# Mutating a nanobody against a Thiodictyon peptidase

The target is a peptidase from Thiodictyon, possibly a single domain of it. The site consists of β-strands and adjoining loops, where exposed backbone lies among hydrophobic and charged side chains.

Target sequence: MTDHTPADTDCSRQEPYALQVLGEEMAPEFPHGCIVIVAPGDRRDPGSYVFAQVAGVRWFRKYVRDPQGAEYLIAEHPDYPPISLAGRDWDVLGVIVQRNIRRRIKHYP

Starting nanobody: QVQLVESGGGLVQAGGSLRLSCAASGRTSSIKLMGWFRQAPGKEREFVAAISWSDGSTYYADSVKGRFTISRDNAKNTVYLQMNSLKPEDTAVYYCAASEQSYGSIVLNVGEAYWGQGTQVTVSS

Backbone model:
């Protein structure tokens, strides 16, 4: 709305930006060391990969909804448990639109 | 604000070892992740190693795993990179980086990180 300051909200994320992925949480689709490109925005289509903030902590995860409409962030790697979004203060910061693995690029819708 | 100063670089023969240090100063209580990147002439900057400040978890690029060890000394606000079995391919300027963001998934947004000035490592055959 109108209550933004440069330090809080006017740091523009309109341009895509890169994240270096560390660890195995999103393997095998996003292996350790790969680069992902985030398109800033609040789009949250089920099945998309998102950069999100949940109670002040930032997560790279897959956004899903179950048949009852409950929302979750899930890891690609099965050892990492789902994060329930019900009743949480959370936002999508952007969607993953590209993965780069050693100069091999995949685009995401 | 956080300032980072690297040290420990130099010239070493292949098979040798070096230990890099990165001392953090300023508002260091906000640091959540520290690490090392390197850049060889004509190449893009690449990730080397990182250590989480909260739980001490470490991450390594595949090219250095088993040869390099990242560690920290919280009392000195310093991270170290022990580099063993050095190869000519390790020749680069090594940069220390620090991030203040709280991450559940460990990712590094290089545009939001603090960076040191770099220290040269040269490995001769």
């Amino acid at each position: 709305m109108t209550d933004h300051t440069p330090a809080d909200t006017d740091c523009s994320r309109q341009e895509p930006y890169a994240l270096q992925v560390l660890g195995e949480e999103m393997a095998p689709e996003f292996p350790h060391g790969c680069i992902v490109i985030v398109a800033p925005g609040d789009r949250r289509d089920p099945g998309s990969y998102v950069f999100a903030q949940v109670a002040g902590v930032r997560w790279f995860r897959k956004y899903v909804r179950d048949p009852q409409g409950a929302e979750y962030l899930i890891a690609e790697h099965p050892d990492y448990p789902p994060i329930s979004l019900a009743g949480r203060d959370w936002d999508v910061l952007g969607v993953i639109v590209q993965r780069n693995i050693r100069r091999r690029i995949k685009h995401y819708p | 604000q956080v300032q980072l100063v690297e040290s420990g670089g130099g010239l070493v023969q292949a098979g040798g070892s070096l230990r890099l240090s990165c001392a953090a100063s300023g508002r260091t209580s906000s640091i959540k992740l520290m690490g090392w990147f390197r850049q060889a002439p004509g190449k893009e900057r690449e990730f080397v190693a990182a250590i989480s400040w909260s739980d001490g978890s470490t991450y390594y690029a595949d090219s250095v795993k088993g040869r390099f060890t990242i560690s920290r000394d919280n009392a000195k606000n310093t991270v170290y990179l022990q580099m063993n079995s050095l190869k000519p391919e390790d020749t680069a300027v090594y940069y220390c980086a620090a991030s203040e963001q709280s991450y559940g998934s460990i990712v590094l947004n290089v545009g939001e990180a603090y960076w040191g000035q770099g220290t040269q490592v040269t490995v001769s055959s």

All structures and binding effects here are computational predictions, not measurements. Numbering runs sequentially along each chain rather than by an antibody scheme. Each step mutates the nanobody and is compared with the baseline, the best design so far.

## Step 1: I106V

What happens when I106 in CDR3 is shortened to valine?

Result: Predicted binding is essentially unchanged, and I106 stays. Both residues rest against target L22 and share a backbone hydrogen bond with it, so the extra methyl seems dispensable. Binder V107 gains contact with target V21, without evident benefit.

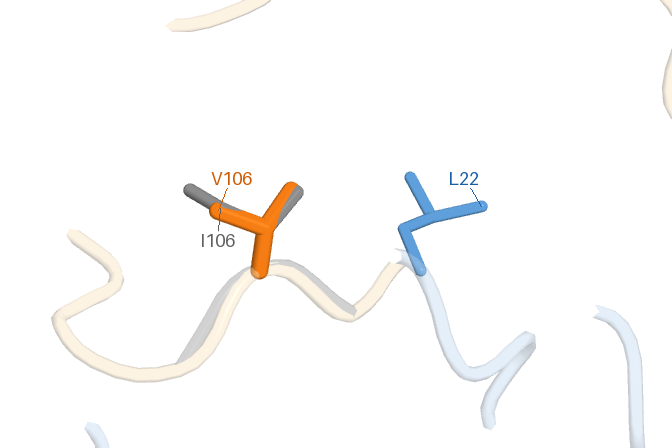
I106V beside target L22, with the old side chain gray, the new one orange and the target blue. The close-ups each come from a single predicted structure, whose polar contacts are dashed; some don't hold up in repeat predictions, and the text doesn't count them.

## Step 2: S105Y

How does tyrosine fare in place of S105 in CDR3?

Result: The mutant ranks far lower and is dropped. Serine fits against target W59 and F60, hydrogen-bonding to R61 and the F60 backbone. The mutant cannot be placed reliably, which suggests that this space is too tight for a ring.

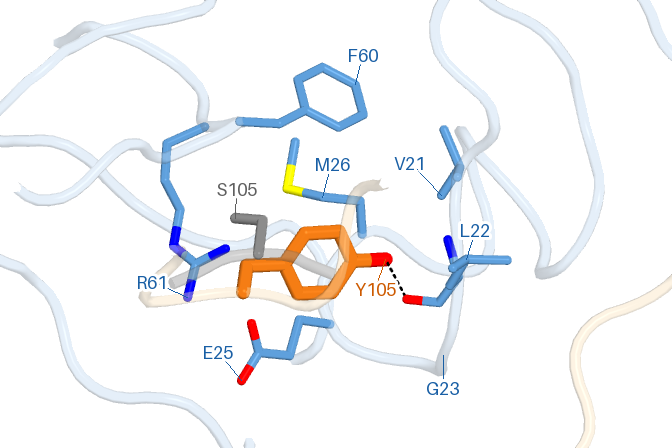
S105Y among target L22, E25, F60 and R61.

## Step 3: Y59A

What follows from replacing Y59 in CDR2 with alanine?

Result: Predicted binding is reduced, so Y59 stays. Its ring covers target L22 and G23, which a methyl group probably cannot do, although the mutant's position is uncertain.

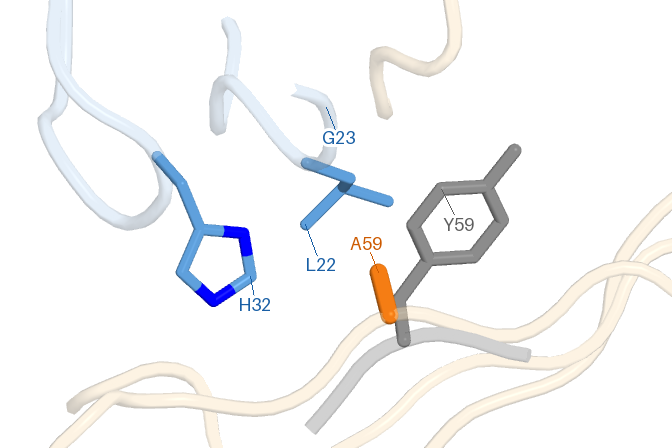
Y59A with target L22, G23 and H32.

## Step 4: V107E

What does glutamate do in place of V107 in CDR3?

Result: It is predicted to destabilize the complex greatly and is discarded. Valine sits against target L19, F51 and F60. No dependable arrangement emerges with glutamate, plausibly because burying a charge in that hydrophobic patch is costly.

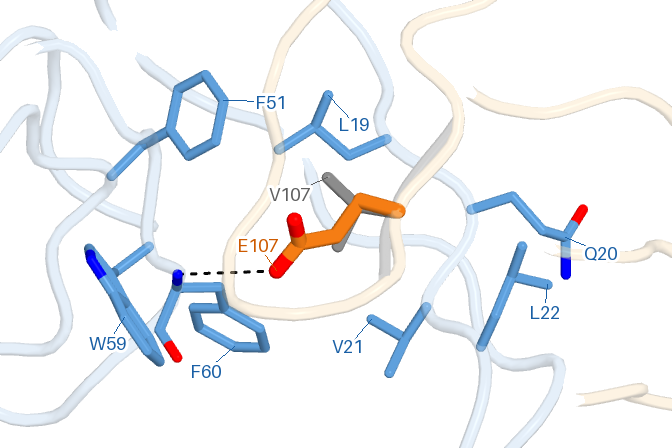
V107E among target L19, V21, F51 and F60.

## Step 5: S105R

How does arginine compare with serine at binder position 105?

Result: Predicted binding is sharply reduced, and the baseline stands. The mutant's placement is unresolved. Arginine may crowd the space where serine hydrogen-bonds, while also bringing positive charge near target R61.

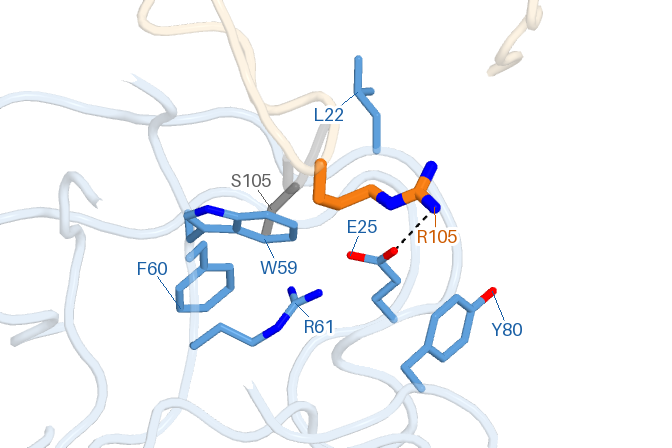
S105R with target E25, W59, F60 and R61.

## Step 6: S105T

What about threonine at the same position?

Result: This design ranks higher and becomes the baseline. Threonine preserves serine's contacts with target W59, F60 and R61 and adds a hydrogen bond to target E25. Keeping the hydroxyl while adding only a methyl appears to suit the space. Elsewhere, binder L108 gains contact with target L22, while binder V107 loses contact with target F60.

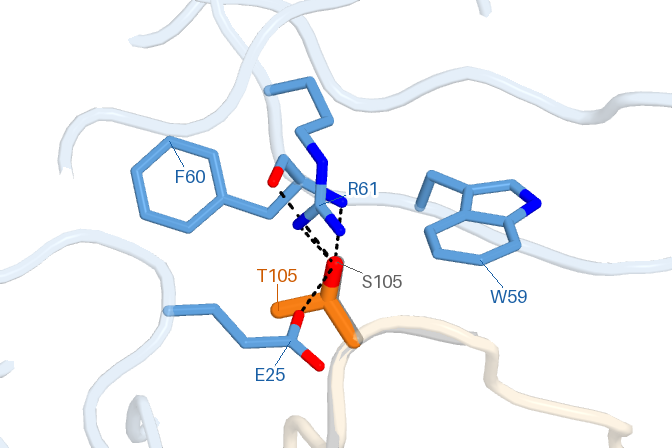
S105T with target E25, W59, F60 and R61.

## Step 7: L108G

What is the effect of turning L108 in CDR3 into glycine?

Result: The design ranks far lower, so L108 remains. Leucine touches target L22, and its backbone pairs with that of target Q20. Glycine could form the same bond in principle, but the mutant has no trustworthy docking. Lost packing and a more flexible backbone are both plausible causes.

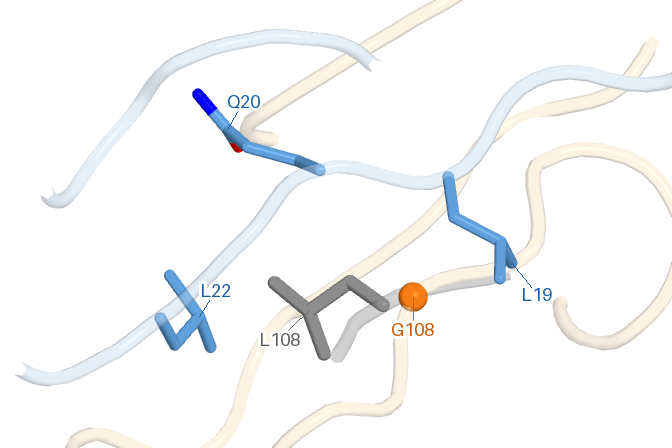
L108G with target L19, Q20 and L22.

## Step 8: S102K and Y103T

How does the design respond to lysine at 102 and threonine at 103, both in CDR3?

Result: Predicted binding is improved, and both mutations are carried forward. K102, like serine, touches target V57 and pairs with the backbone of target R58. Y103 lies against target F51 and R58, whereas T103 only grazes V57 and R58.

Binder V107 now reaches target V21 and F60, and framework F47 gains contact with target Q20, while binder L108 loses target L22. The loop may be settling differently, but neither mutation can be credited alone.

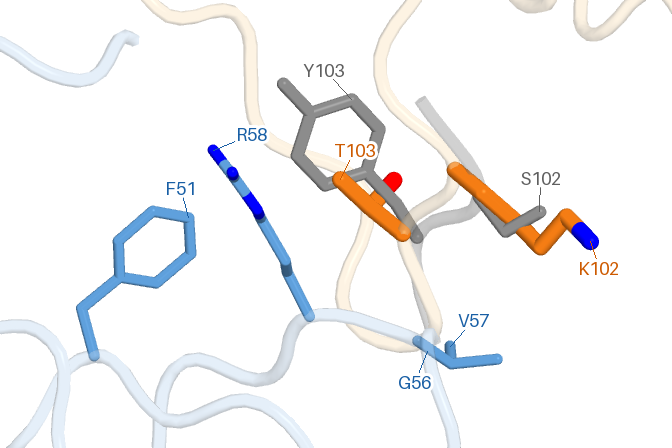
S102K and Y103T with target F51, G56, V57 and R58.

## Step 9: G104D

What happens when G104 in CDR3 becomes aspartate?

Result: A large destabilization is predicted, and glycine stays. G104 forms a backbone hydrogen bond with target R58. Aspartate might seem a natural partner for that arginine, yet the mutant finds no clear position. The close backbone approach may require glycine's small size or unusual backbone angles.

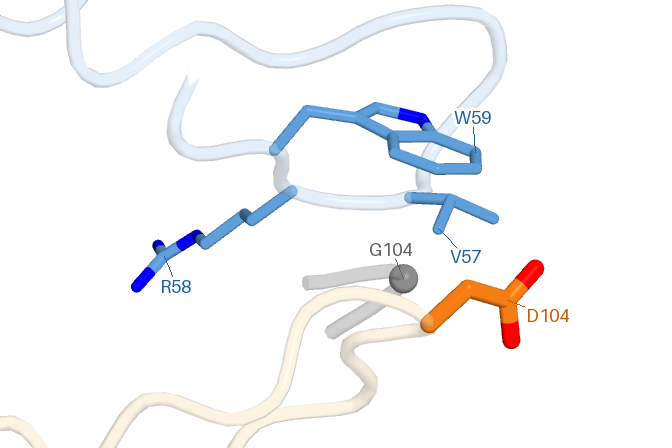
G104D with target V57, R58 and W59.

## Step 10: T105G

How does glycine fare in place of binder T105?

Result: It ranks far lower, and threonine is retained. Glycine merely brushes target E25 and W59, giving up the packing and the hydrogen bonds to target F60 and R61. Binder V107 also loses target L19 and V21, suggesting that T105 helps seat the neighbouring residues.

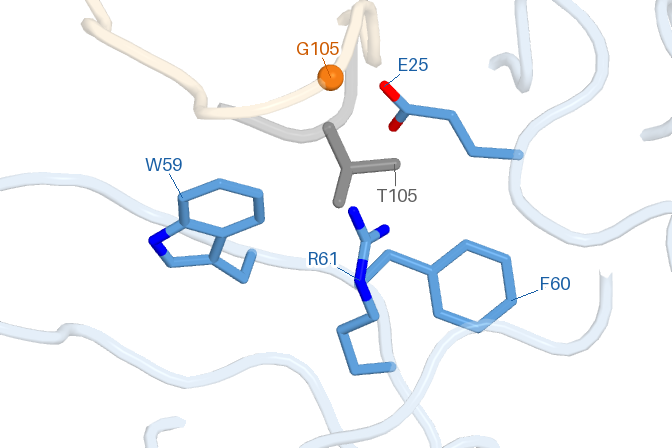
T105G with target E25, W59, F60 and R61.

## Step 11: Y59T and L108T

What comes of placing threonine at both 59 in CDR2 and 108 in CDR3?

Result: Predicted binding is greatly reduced, and neither is kept. In the baseline, Y59 covers target L22, G23 and H32, and L108 pairs with the backbone of target Q20. The mutant's own contacts are uncertain. Smaller residues fare poorly at each position in earlier steps, so either mutation could be responsible.

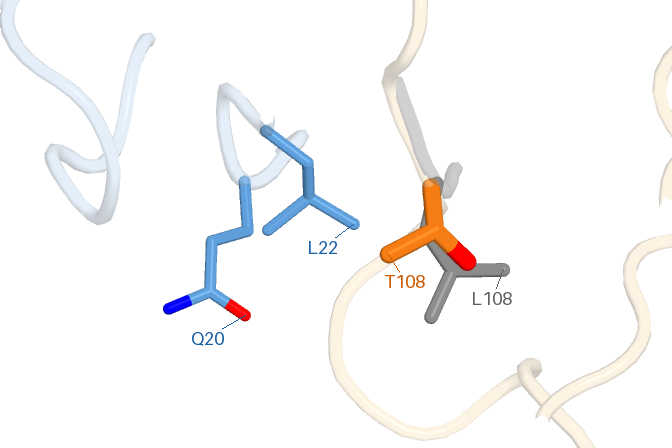
L108T with target Q20 and L22.

## Step 12: L33V and A50E

What do valine at 33 in CDR1 and glutamate at 50 in CDR2 do together?

Result: The pair ranks far lower and is set aside. Both original residues only skim target L22, and the mutant cannot be positioned with confidence, so contacts explain little. A charge near that leucine may be unfavorable, but A50E is not tested alone.

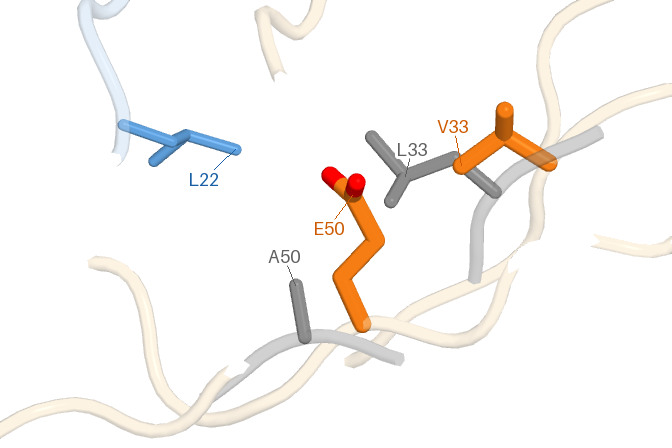
A50E and L33V with target L22.

## Step 13: T105L and V110N

How does CDR3 respond to leucine at 105 with asparagine at 110?

Result: These mutations are predicted to destabilize the complex severely, leaving the baseline as it is. No reliable structure emerges. Leucine lacks the hydroxyl that T105 offers target F60 and R61, and asparagine might disturb V110's backbone pairing with target A18. Their effects cannot be separated.

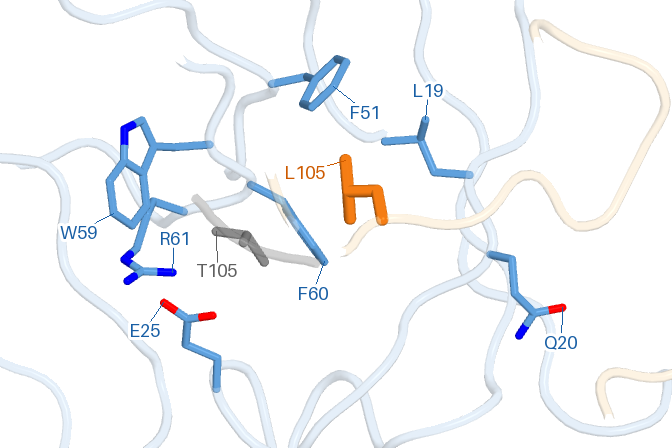
T105L, laid onto the earlier design's pose, with target E25, F51, W59, F60 and R61.

## Step 14: I106V

What does valine at binder position 106 do in the current baseline?

Result: This time it ranks higher and is adopted. Valine keeps isoleucine's packing and backbone bond with target L22, and its backbone gains a hydrogen bond to target E25. The contrast with step 1 suggests that its value depends on the intervening mutations at 102, 103 and 105.

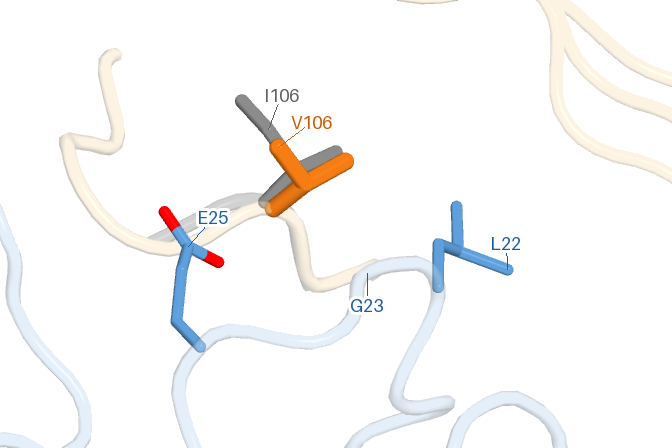
I106V with target L22, G23 and E25.

## Step 15: G111P

What follows when proline replaces G111 in CDR3?

Result: Predicted binding is much reduced, so glycine remains. G111 has no steady target contact, whereas proline touches target Y17. Binder Y59 gains contact with target H32, and target E25 hydrogen-bonds to binder T105 instead of the V106 backbone. These shifts do not explain the loss; proline's rigid ring may strain the loop.

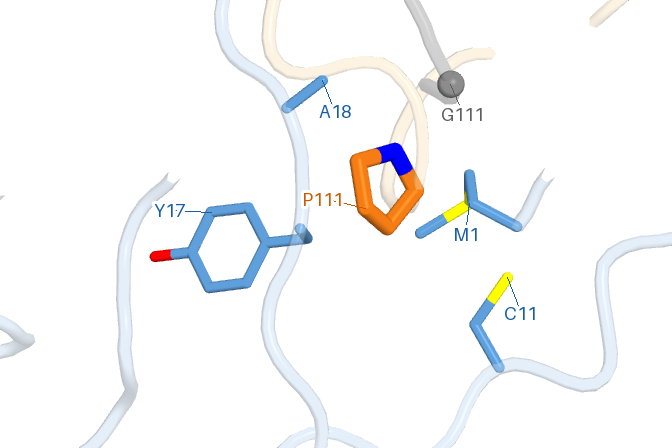
G111P with target M1, C11, Y17 and A18.

## Step 16: V110L

How does leucine compare with V110 in CDR3?

Result: It is predicted to stabilize the complex and joins the baseline. The backbone bond with target A18 persists, and leucine adds packing against target A18 and Q20, probably thanks to its longer reach.

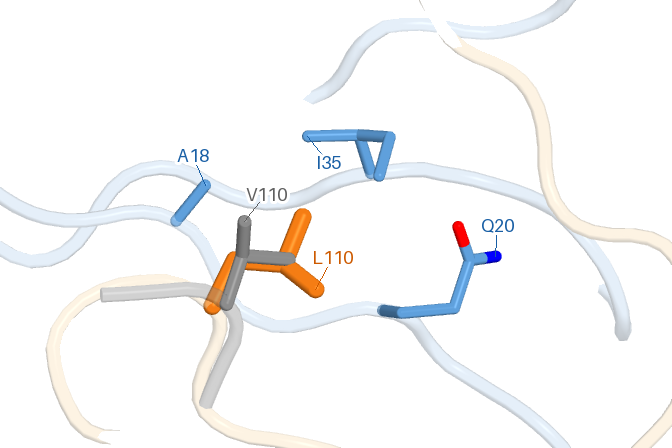
V110L with target A18, Q20 and I35.

## The resulting design

The best design carries S102K, Y103T, S105T, I106V and V110L. It ranks far higher than the start, and its interface is predicted with confidence.

Final nanobody: QVQLVESGGGLVQAGGSLRLSCAASGRTSSIKLMGWFRQAPGKEREFVAAISWSDGSTYYADSVKGRFTISRDNAKNTVYLQMNSLKPEDTAVYYCAASEQKTGTVVLNLGEAYWGQGTQVTVSS

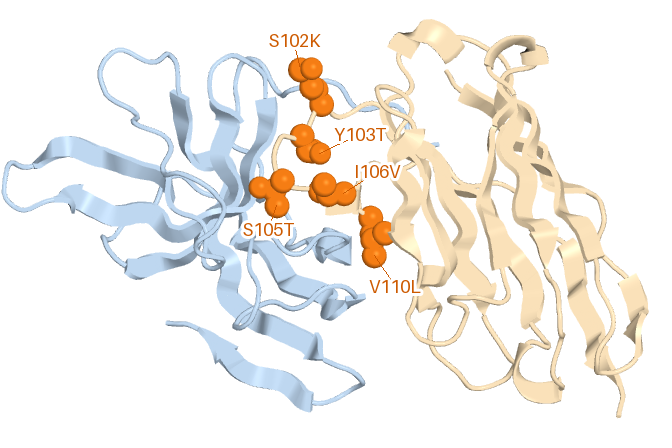
The final complex, with the target pale blue, the binder pale orange and the mutated side chains as orange spheres.

## What this target wants

The predictions favor a CDR3 that pairs with the target's backbone: binder 102 and 104 with target R58, and binder 106, 108 and 110 with target L22, Q20 and A18 respectively.

Along this stretch, they favor glycine at 104 and a small hydroxyl side chain at 105, preferably threonine, facing target F60 and R61. Hydrophobic residues follow: valine at 106 in this context, valine at 107 against target L19, V21 and F60, and leucines at 108 and 110. K102 and T103 are supported only as a pair. Outside CDR3, tyrosine is favored at 59, over target L22. Framework F37 and F47 touch target Q20, and binder E112 forms a salt bridge with target R58, though no step tests these residues.

The predictions argue against bulk or glycine at 105, acidic residues at 104 or 107, stripping the side chains at 59 or 108, proline at 111, and L33V combined with A50E.